Biochemist: The target is the DUF3717 domain-containing protein from Paraburkholderia sediminicola: MDQQPALPEEPHVTIVDVENAINVWRNRSPSPVSDDEPLILCTQARTLADLYGRMIVDRRTSVPIANVTAAQKVALEQAKP

The starting antibody Fv, numbered sequentially along each chain, is: VH: EVQLVESGGGLVQPGGSLRLSCAASGFTVSNYYIHWVRQAPGKGLEWVASIKTNEGSTSYADSVKGRFTISADTSKNTAYLQMNSLRAEDTAVYYCAREERLTLLYWGQGTLVTVSS VL: DIQMTQSPSSLSASVGDRVTITCRASQSIGILLAWYQQKPGKAPKLLIYSASTLESGVPSRFSGSRSGTDFTLTISSLQPEDFATYYCQQLLGRHGTFGQGTKVEIK

Computed backbone of the complex, before any changes:
């Protein structure tokens, strides 16, 4: 468990942040896909959808960034303007 | 209470234009994705377009791209669908809907557009 | 676009019957699938979101489930007000897509 510094806010990802990132990725077409088969839905939108769906099922509006996978973190960062 | 009310439907000839309105109440239209979904007589639902003004995001179905323009006027809390170069296959009831959690939770009553000679 | 293949296109049933409607996505959408009910002359009404979560006010006889890309809507004991057309939809792809619909008719 990484030490959480005493920042103004604890580093969390909100369900709104995840939804906004999904919106960015679902509006990009086509998204880069590595050597996987061609997909209508990009891998970034799908991995964020997994996080989003889990938050809905768990009824959580936020999660600590430590509970977010590396792929999800990258997808969130790459969705920023 | 969240409400959406469509208006502007009617009879129009092929090649003509119409503008549909989706008047929103109970929420600020620019904060949400607003969608247009249409349903041809006796047929299923077809997604048409979406907008989220605060994110500058629009998207269109391939069948309407280049002919339809979705927009919103925050001062009137209203979304619009400008339909140009109308074709017979555009004949449908047009619904506006507000997205909530990647689903269409709130719907208007629909407005009928008939494209016929 | 992600194709949603819904079956059957119609079915006939009696009050009290168990009804099952299926929807298959052409690729993975996780659990982000919605089910709608539409009665003639009315707008669609959301029943279920996230594959299995009932929208507020929806009777518990409605349920949803997922196995991979296959989704199922079940009505455990059909009531007179349940005769309607049902649609699945995903909004995770660039263009939202609906299944073609399932009309549930009185036998």
């Amino acid at each position: 468990m990484d030490q959480q510094p005493a920042l103004p806010e604890e580093p969390h990802v909100t369900i709104v942040d995840v939804e906004n990132a999904i919106n960015v990725w679902r509006n990009r077409s086509p998204s880069p896909v590595s050597d996987d088969e061609p997909l209508i839905l990009c891998t970034q939108a799908r991995t964020l959808a997994d996080l989003y769906g889990r938050m809905i099922v768990d009824r959580r509006t936020s999660v600590p960034i430590a509970n977010v996978t590396a792929a999800q973190k990258v997808a969130l960062e790459q969705a920023k303007p | 209470e969240v409400q959406l009310v469509e208006s502007g439907g009617g009879l129009v000839q092929p090649g003509g234009s119409l503008r549909l309105s989706c008047a929103a109440s109970g929420f600020t239209v620019s904060n949400y994705y607003i969608h247009w979904v249409r349903q041809a007589p006796g047929k299923g639902l077809e997604w048409v377009a979406s907008i989220k003004t605060n994110e500058g995001s629009t998207s269109y179905a391939d069948s309407v791209k280049g002919r339809f323009t979705i927009s919103a006027d925050t001062s009137k809390n209203t979304a619009y669908l400008q339909m140009n170069s109308l074709r017979a296959e555009d004949t449908a009831v047009y619904y506006c809907a507000r997205e909530e959690r990647l689903t269409l939770l709130y719907w208007g009553q629909g407005t009928l557009v008939t494209v016929s000679s | 676009d992600i194709q949603m293949t819904q079956s059957p296109s119609s079915l006939s049933a009696s009050v009290g019957d168990r009804v099952t409607i299926t929807c298959r996505a052409s690729q993975s959408i996780g659990i982000l699938l919605a089910w709608y009910q539409q009665k003639p002359g009315k707008a669609p009404k959301l029943l279920i979101y996230s594959a299995s979560t009932l929208e507020s006010g929806v009777p518990s006889r409605f349920s949803g489930s997922r196995s991979g890309t296959d989704f199922t809507l079940t009505i455990s004991s059909l009531q007179p007000e349940d005769f309607a057309t049902y649609y699945c939809q995903q909004l995770l792809g660039r263009h939202g897509t609906f299944g073609q619909g399932t009309k549930v008719e009185i036998k």

Structural biologist: All structures and outcomes here come from a prediction model, and none has been measured.

Biochemist: What happens in the first trial, light G30Y/L32Y?

Structural biologist: Predicted affinity falls sharply. In CDR-L1, light G30 only grazes target D50, while light L32 packs against target A49 and Y52. With both tyrosines, the model finds no reliable pose. The rings may crowd this helix, but neither can be blamed individually.

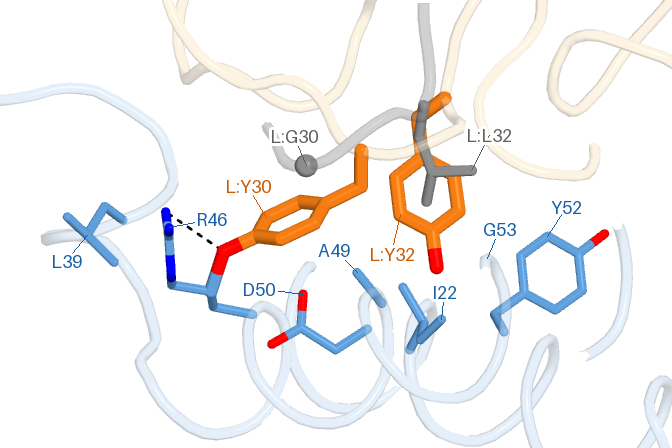
Light G30Y/L32Y near target A49, D50 and Y52, with old side chains gray, new ones orange and target residues blue. Here and below, any dashes link polar atoms that lie close in one sampled model; the discussion ignores those that don't recur across predictions.

Biochemist: And heavy L102Y, in CDR-H3?

Structural biologist: It is predicted to bind more tightly and becomes the current lead. The leucine rests against target I22, R26 and Y52. Tyrosine keeps that packing, extends it to target E19, and hydrogen-bonds to target N23 and the E19 backbone. A ring tipped with a hydroxyl seems to suit this partly hydrophobic, partly polar site. Elsewhere, heavy Y33 gains packing on target R26, and light Y49 on target I56.

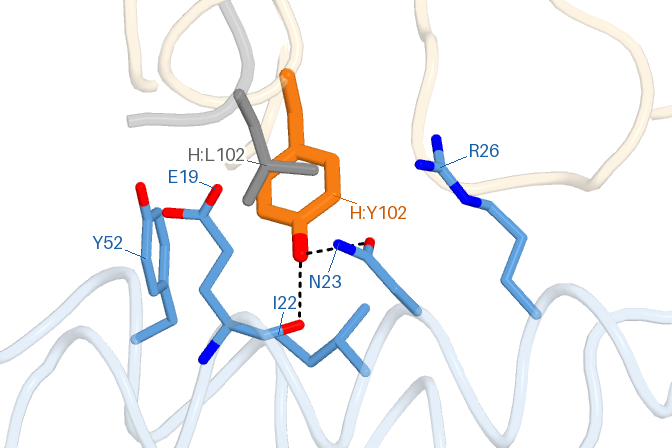
Heavy L102Y with target E19, I22, N23, R26 and Y52.

Biochemist: How does light S52F fare?

Structural biologist: Predicted affinity is essentially unchanged, so the current lead stays. This CDR-L2 serine has no consistent contact, and phenylalanine merely brushes target V57, probably burying too little surface to matter.

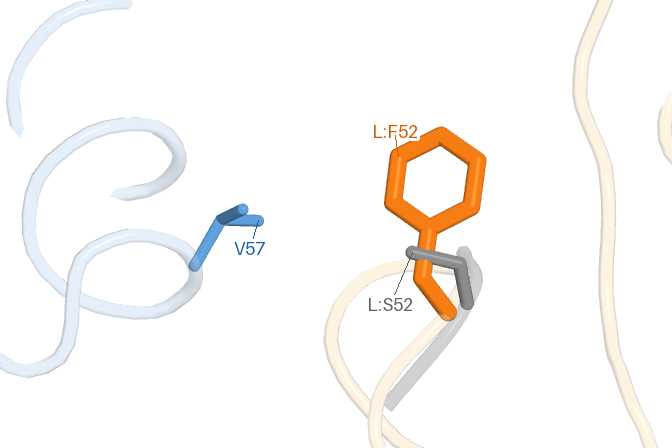
Light S52F with target V57.

Biochemist: What about heavy Y102E with light G93T?

Structural biologist: The pair is far less likely to bind, by the model, and has no dependable pose. Glutamate removes the ring and puts negative charge where it would face target E19. Threonine adds a branched side chain in CDR-L3, where glycine skims target R26, L39 and L41. Either could be responsible.

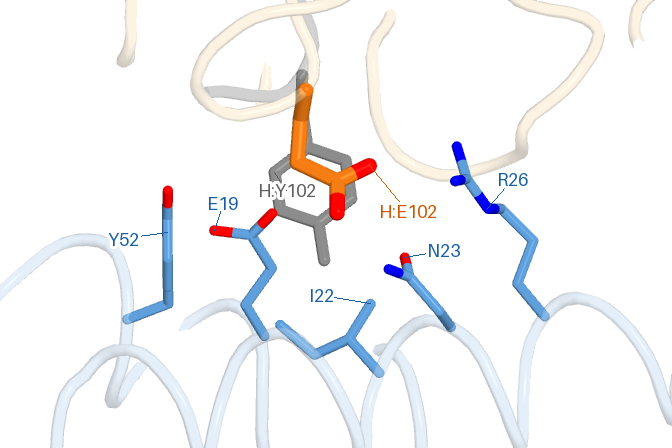
Heavy Y102E, laid onto the earlier design's pose, with target E19, I22, N23, R26 and Y52.

Biochemist: What does light S28I do?

Structural biologist: It is about level with the current lead by the score, and is not kept. The CDR-L1 serine lightly touches target L41 and R46, whereas isoleucine packs on R46. An added contact need not bring a predicted gain.

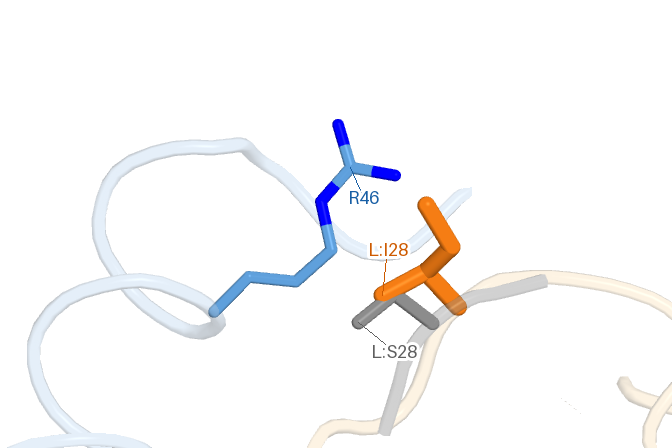
Light S28I with target R46.

Biochemist: And light Q27I/G30S, in the same loop?

Structural biologist: Predicted affinity rises, and both swaps enter the current lead. Light Q27 hydrogen-bonds to the backbone of target L39 and L41; isoleucine gives that up and only grazes target R46. Light S30, however, packs on target A49 and D50 and hydrogen-bonds to the side chain and backbone of D50, which glycine hardly reaches. A small hydroxyl donor suits a carboxylate, but neither swap is tested alone, so the credit belongs to the pair.

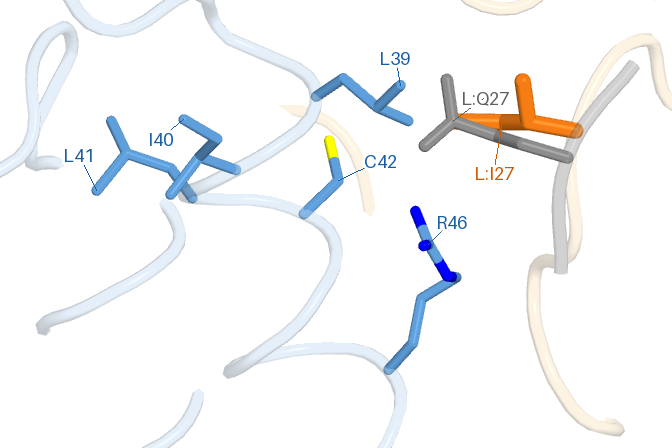
Light Q27I with target L39, L41 and R46.

Biochemist: What comes of heavy Y33H, in CDR-H1?

Structural biologist: It is about as good a predicted binder, and tyrosine stays. Tyrosine packs on target N23 and R26 and hydrogen-bonds to target N27, while histidine bonds to R26 instead. Heavy E55 gains a hydrogen bond to target N23, but heavy S57 loses its bond to N27, and heavy E99 and Y102 lose their salt bridge and packing, respectively, with R26. This polar patch apparently accepts more than one arrangement.

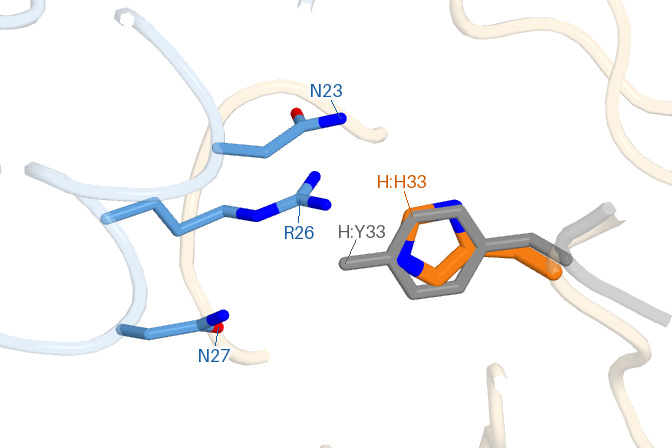
Heavy Y33H with target N23, R26 and N27.

Biochemist: How about heavy R101I with light L91G?

Structural biologist: That variant is predicted to bind much more weakly, with no convincing pose. Heavy R101, in CDR-H3, only skims target Y52 and I56. Light L91, in CDR-L3, hydrogen-bonds through its backbone to target R26. Glycine could in principle keep that bond but may loosen the loop; the two swaps' effects cannot be separated.

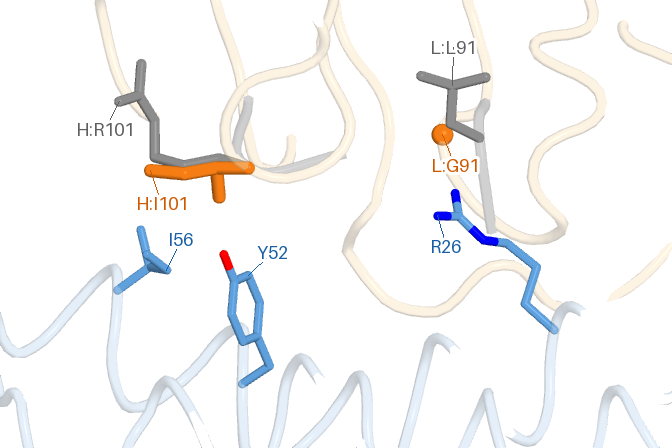
Heavy R101I and light L91G, laid onto the earlier design's pose, with target R26, Y52 and I56.

Biochemist: What is the result for heavy Y102N?

Structural biologist: Predicted affinity falls steeply, and the model cannot place the antibody with confidence. Asparagine can hydrogen-bond, but it lacks tyrosine's reach and its broad surface against target I22, R26 and Y52. Since leucine also supports a pose here, hydrophobic bulk looks like the basic requirement, with tyrosine's polar contacts a bonus.

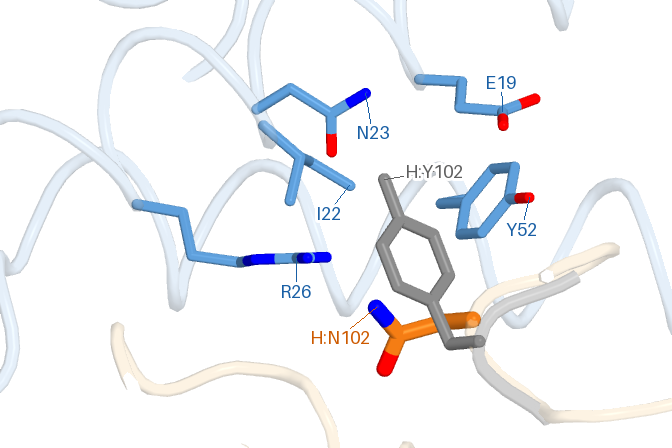
Heavy Y102N with target E19, I22, N23, R26 and Y52.

Biochemist: And light R94A, in CDR-L3?

Structural biologist: Predicted binding hardly moves, so arginine remains. In the current lead it only brushes target R26, N27 and S29, and alanine still brushes the first two. There seems to be little to lose at this stage.

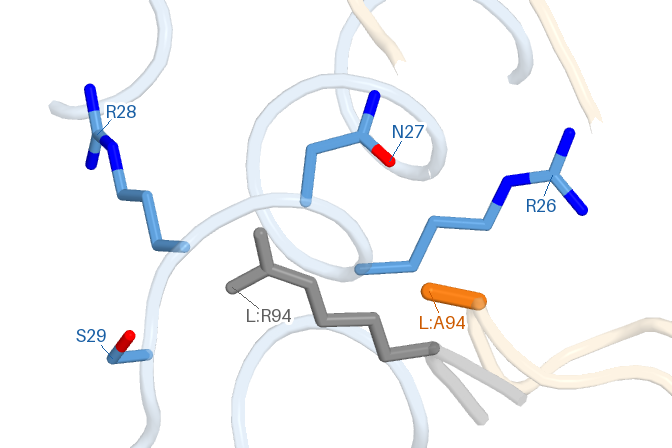
Light R94A with target R26, N27 and S29.

Biochemist: What happens with heavy Y102D and light I31W?

Structural biologist: The variant is far inferior by the score and has no trustworthy pose. Aspartate is short and charged where tyrosine packs beside target E19. In CDR-L1, light I31 lies against target G53, where the helix backbone may leave little room for tryptophan. The asparagine result suggests losing the tyrosine could suffice, so tryptophan's own effect is unknown.

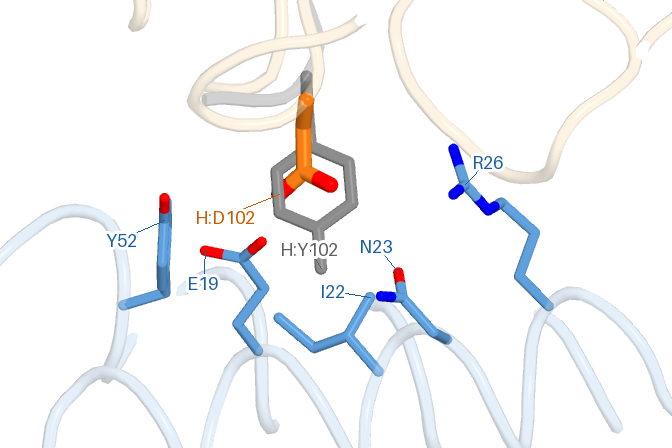
Heavy Y102D, laid onto the earlier design's pose, with target E19, I22, N23, R26 and Y52.

Biochemist: And heavy E99D with light S30D?

Structural biologist: This is a much poorer predicted binder, without a settled pose. Heavy E99, in CDR-H3, forms a salt bridge with target R26, which the shorter aspartate may struggle to reach. Light S30 becomes an acid beside target D50, plausibly trading hydrogen bonds for repulsion. Either or both could explain the loss.

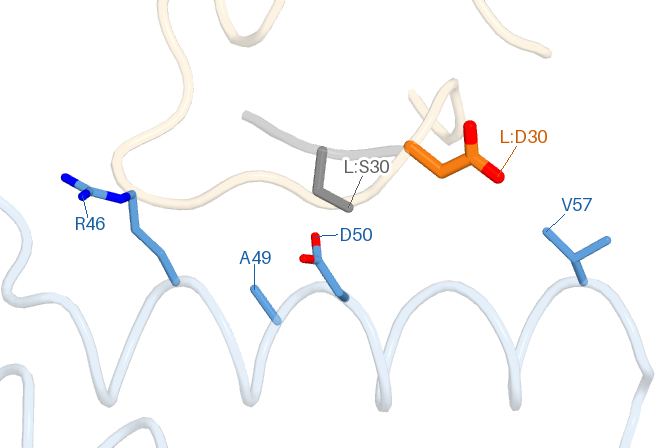
Light S30D with target R46, A49, D50 and V57.

Biochemist: What does light L91W give?

Structural biologist: It is much less likely to bind, by the model. The backbone hydrogen bond to target R26 survives, but the pose shifts. Light G93 and R94 gain contacts with R26, while packing is lost between heavy Y33 and target R26, light S30 and target D50, and light L32 and target Y52. The bulky ring appears to push the antibody out of register.

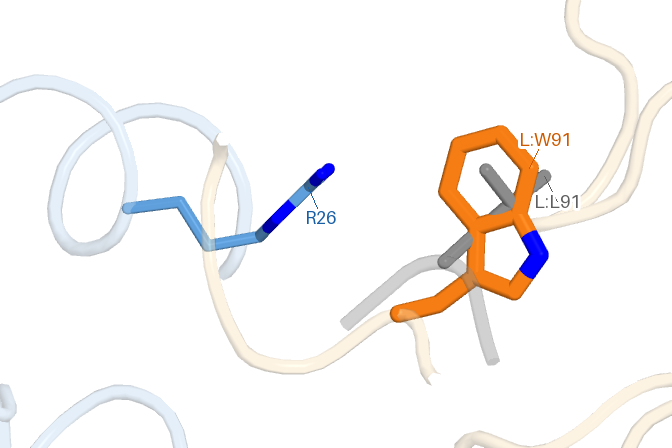
Light L91W with target R26.

Biochemist: How does light G93A compare?

Structural biologist: It is a better predicted binder and becomes the current lead. Glycine grazes target R26, and alanine adds only a faint touch on target L41. The clearer change is next door, where light R94 now packs on target R26 and N27 and hydrogen-bonds to N27. The methyl group may steady the loop and position that arginine.

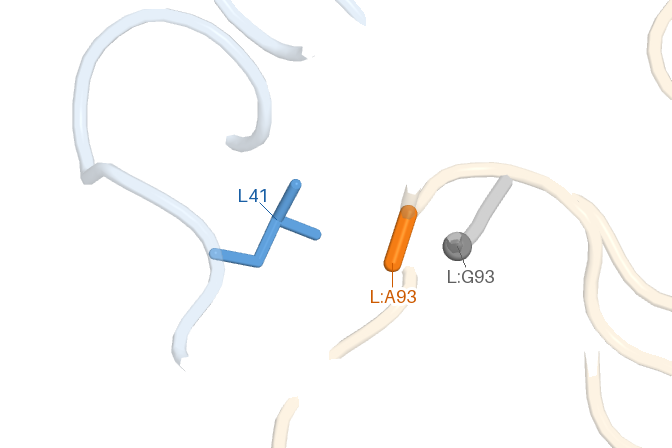
Light G93A with target L41.

Biochemist: And light A93V?

Structural biologist: Predicted affinity falls, so alanine stays. Valine loses the faint contacts with target R26 and L41, and heavy Y33 stops packing on target N23. Branching close to the backbone may disturb the loop. That would fit the earlier threonine variant, although it carries another swap too.

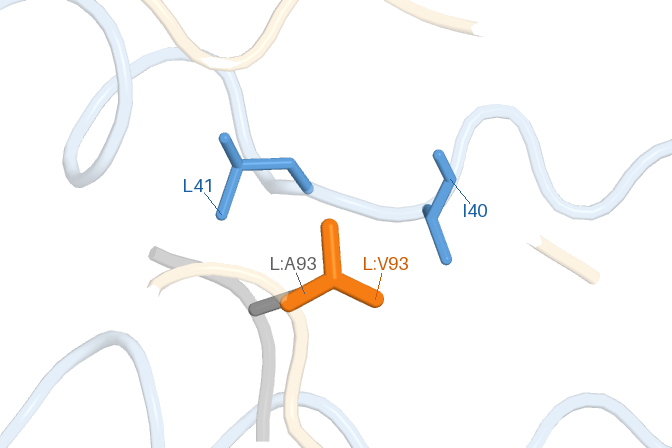
Light A93V with target I40 and L41.

Biochemist: Which design is best overall?

Structural biologist: The one with heavy L102Y and light Q27I/G30S/G93A. It is far superior to the start by the score, and its interface is confidently predicted. Its sequence is: VH: EVQLVESGGGLVQPGGSLRLSCAASGFTVSNYYIHWVRQAPGKGLEWVASIKTNEGSTSYADSVKGRFTISADTSKNTAYLQMNSLRAEDTAVYYCAREERYTLLYWGQGTLVTVSS VL: DIQMTQSPSSLSASVGDRVTITCRASISISILLAWYQQKPGKAPKLLIYSASTLESGVPSRFSGSRSGTDFTLTISSLQPEDFATYYCQQLLARHGTFGQGTKVEIK

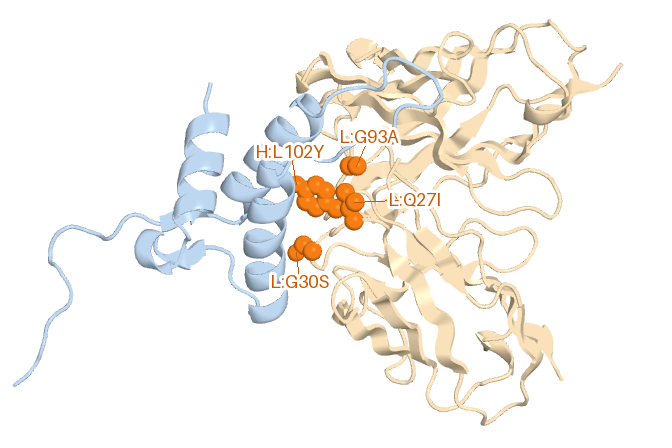
The whole final complex, with the target pale blue, the binder pale orange and side chains that differ from the start as orange spheres.

Biochemist: So what does this target want from a binder?

Structural biologist: The predictions favor tyrosine at heavy 102, packing on target I22, R26 and Y52 while hydrogen-bonding to target N23 and the E19 backbone. Around target R26 and N27 they support a somewhat adaptable polar network: heavy Y33, E55, S57 and E99, light R94 and the backbone of light L91. Along the helix bearing target A49 to G53, the best design uses a small hydroxyl at light 30, introduced together with light I27, and aliphatic side chains at light 31, 32 and 92. Alanine is preferred at light 93.

The predictions argue against short polar residues at heavy 102, tryptophan at light 91 and valine at light 93. Acids facing target E19 or D50 and large rings at light 30 to 32 also look risky, though that evidence comes only from paired swaps.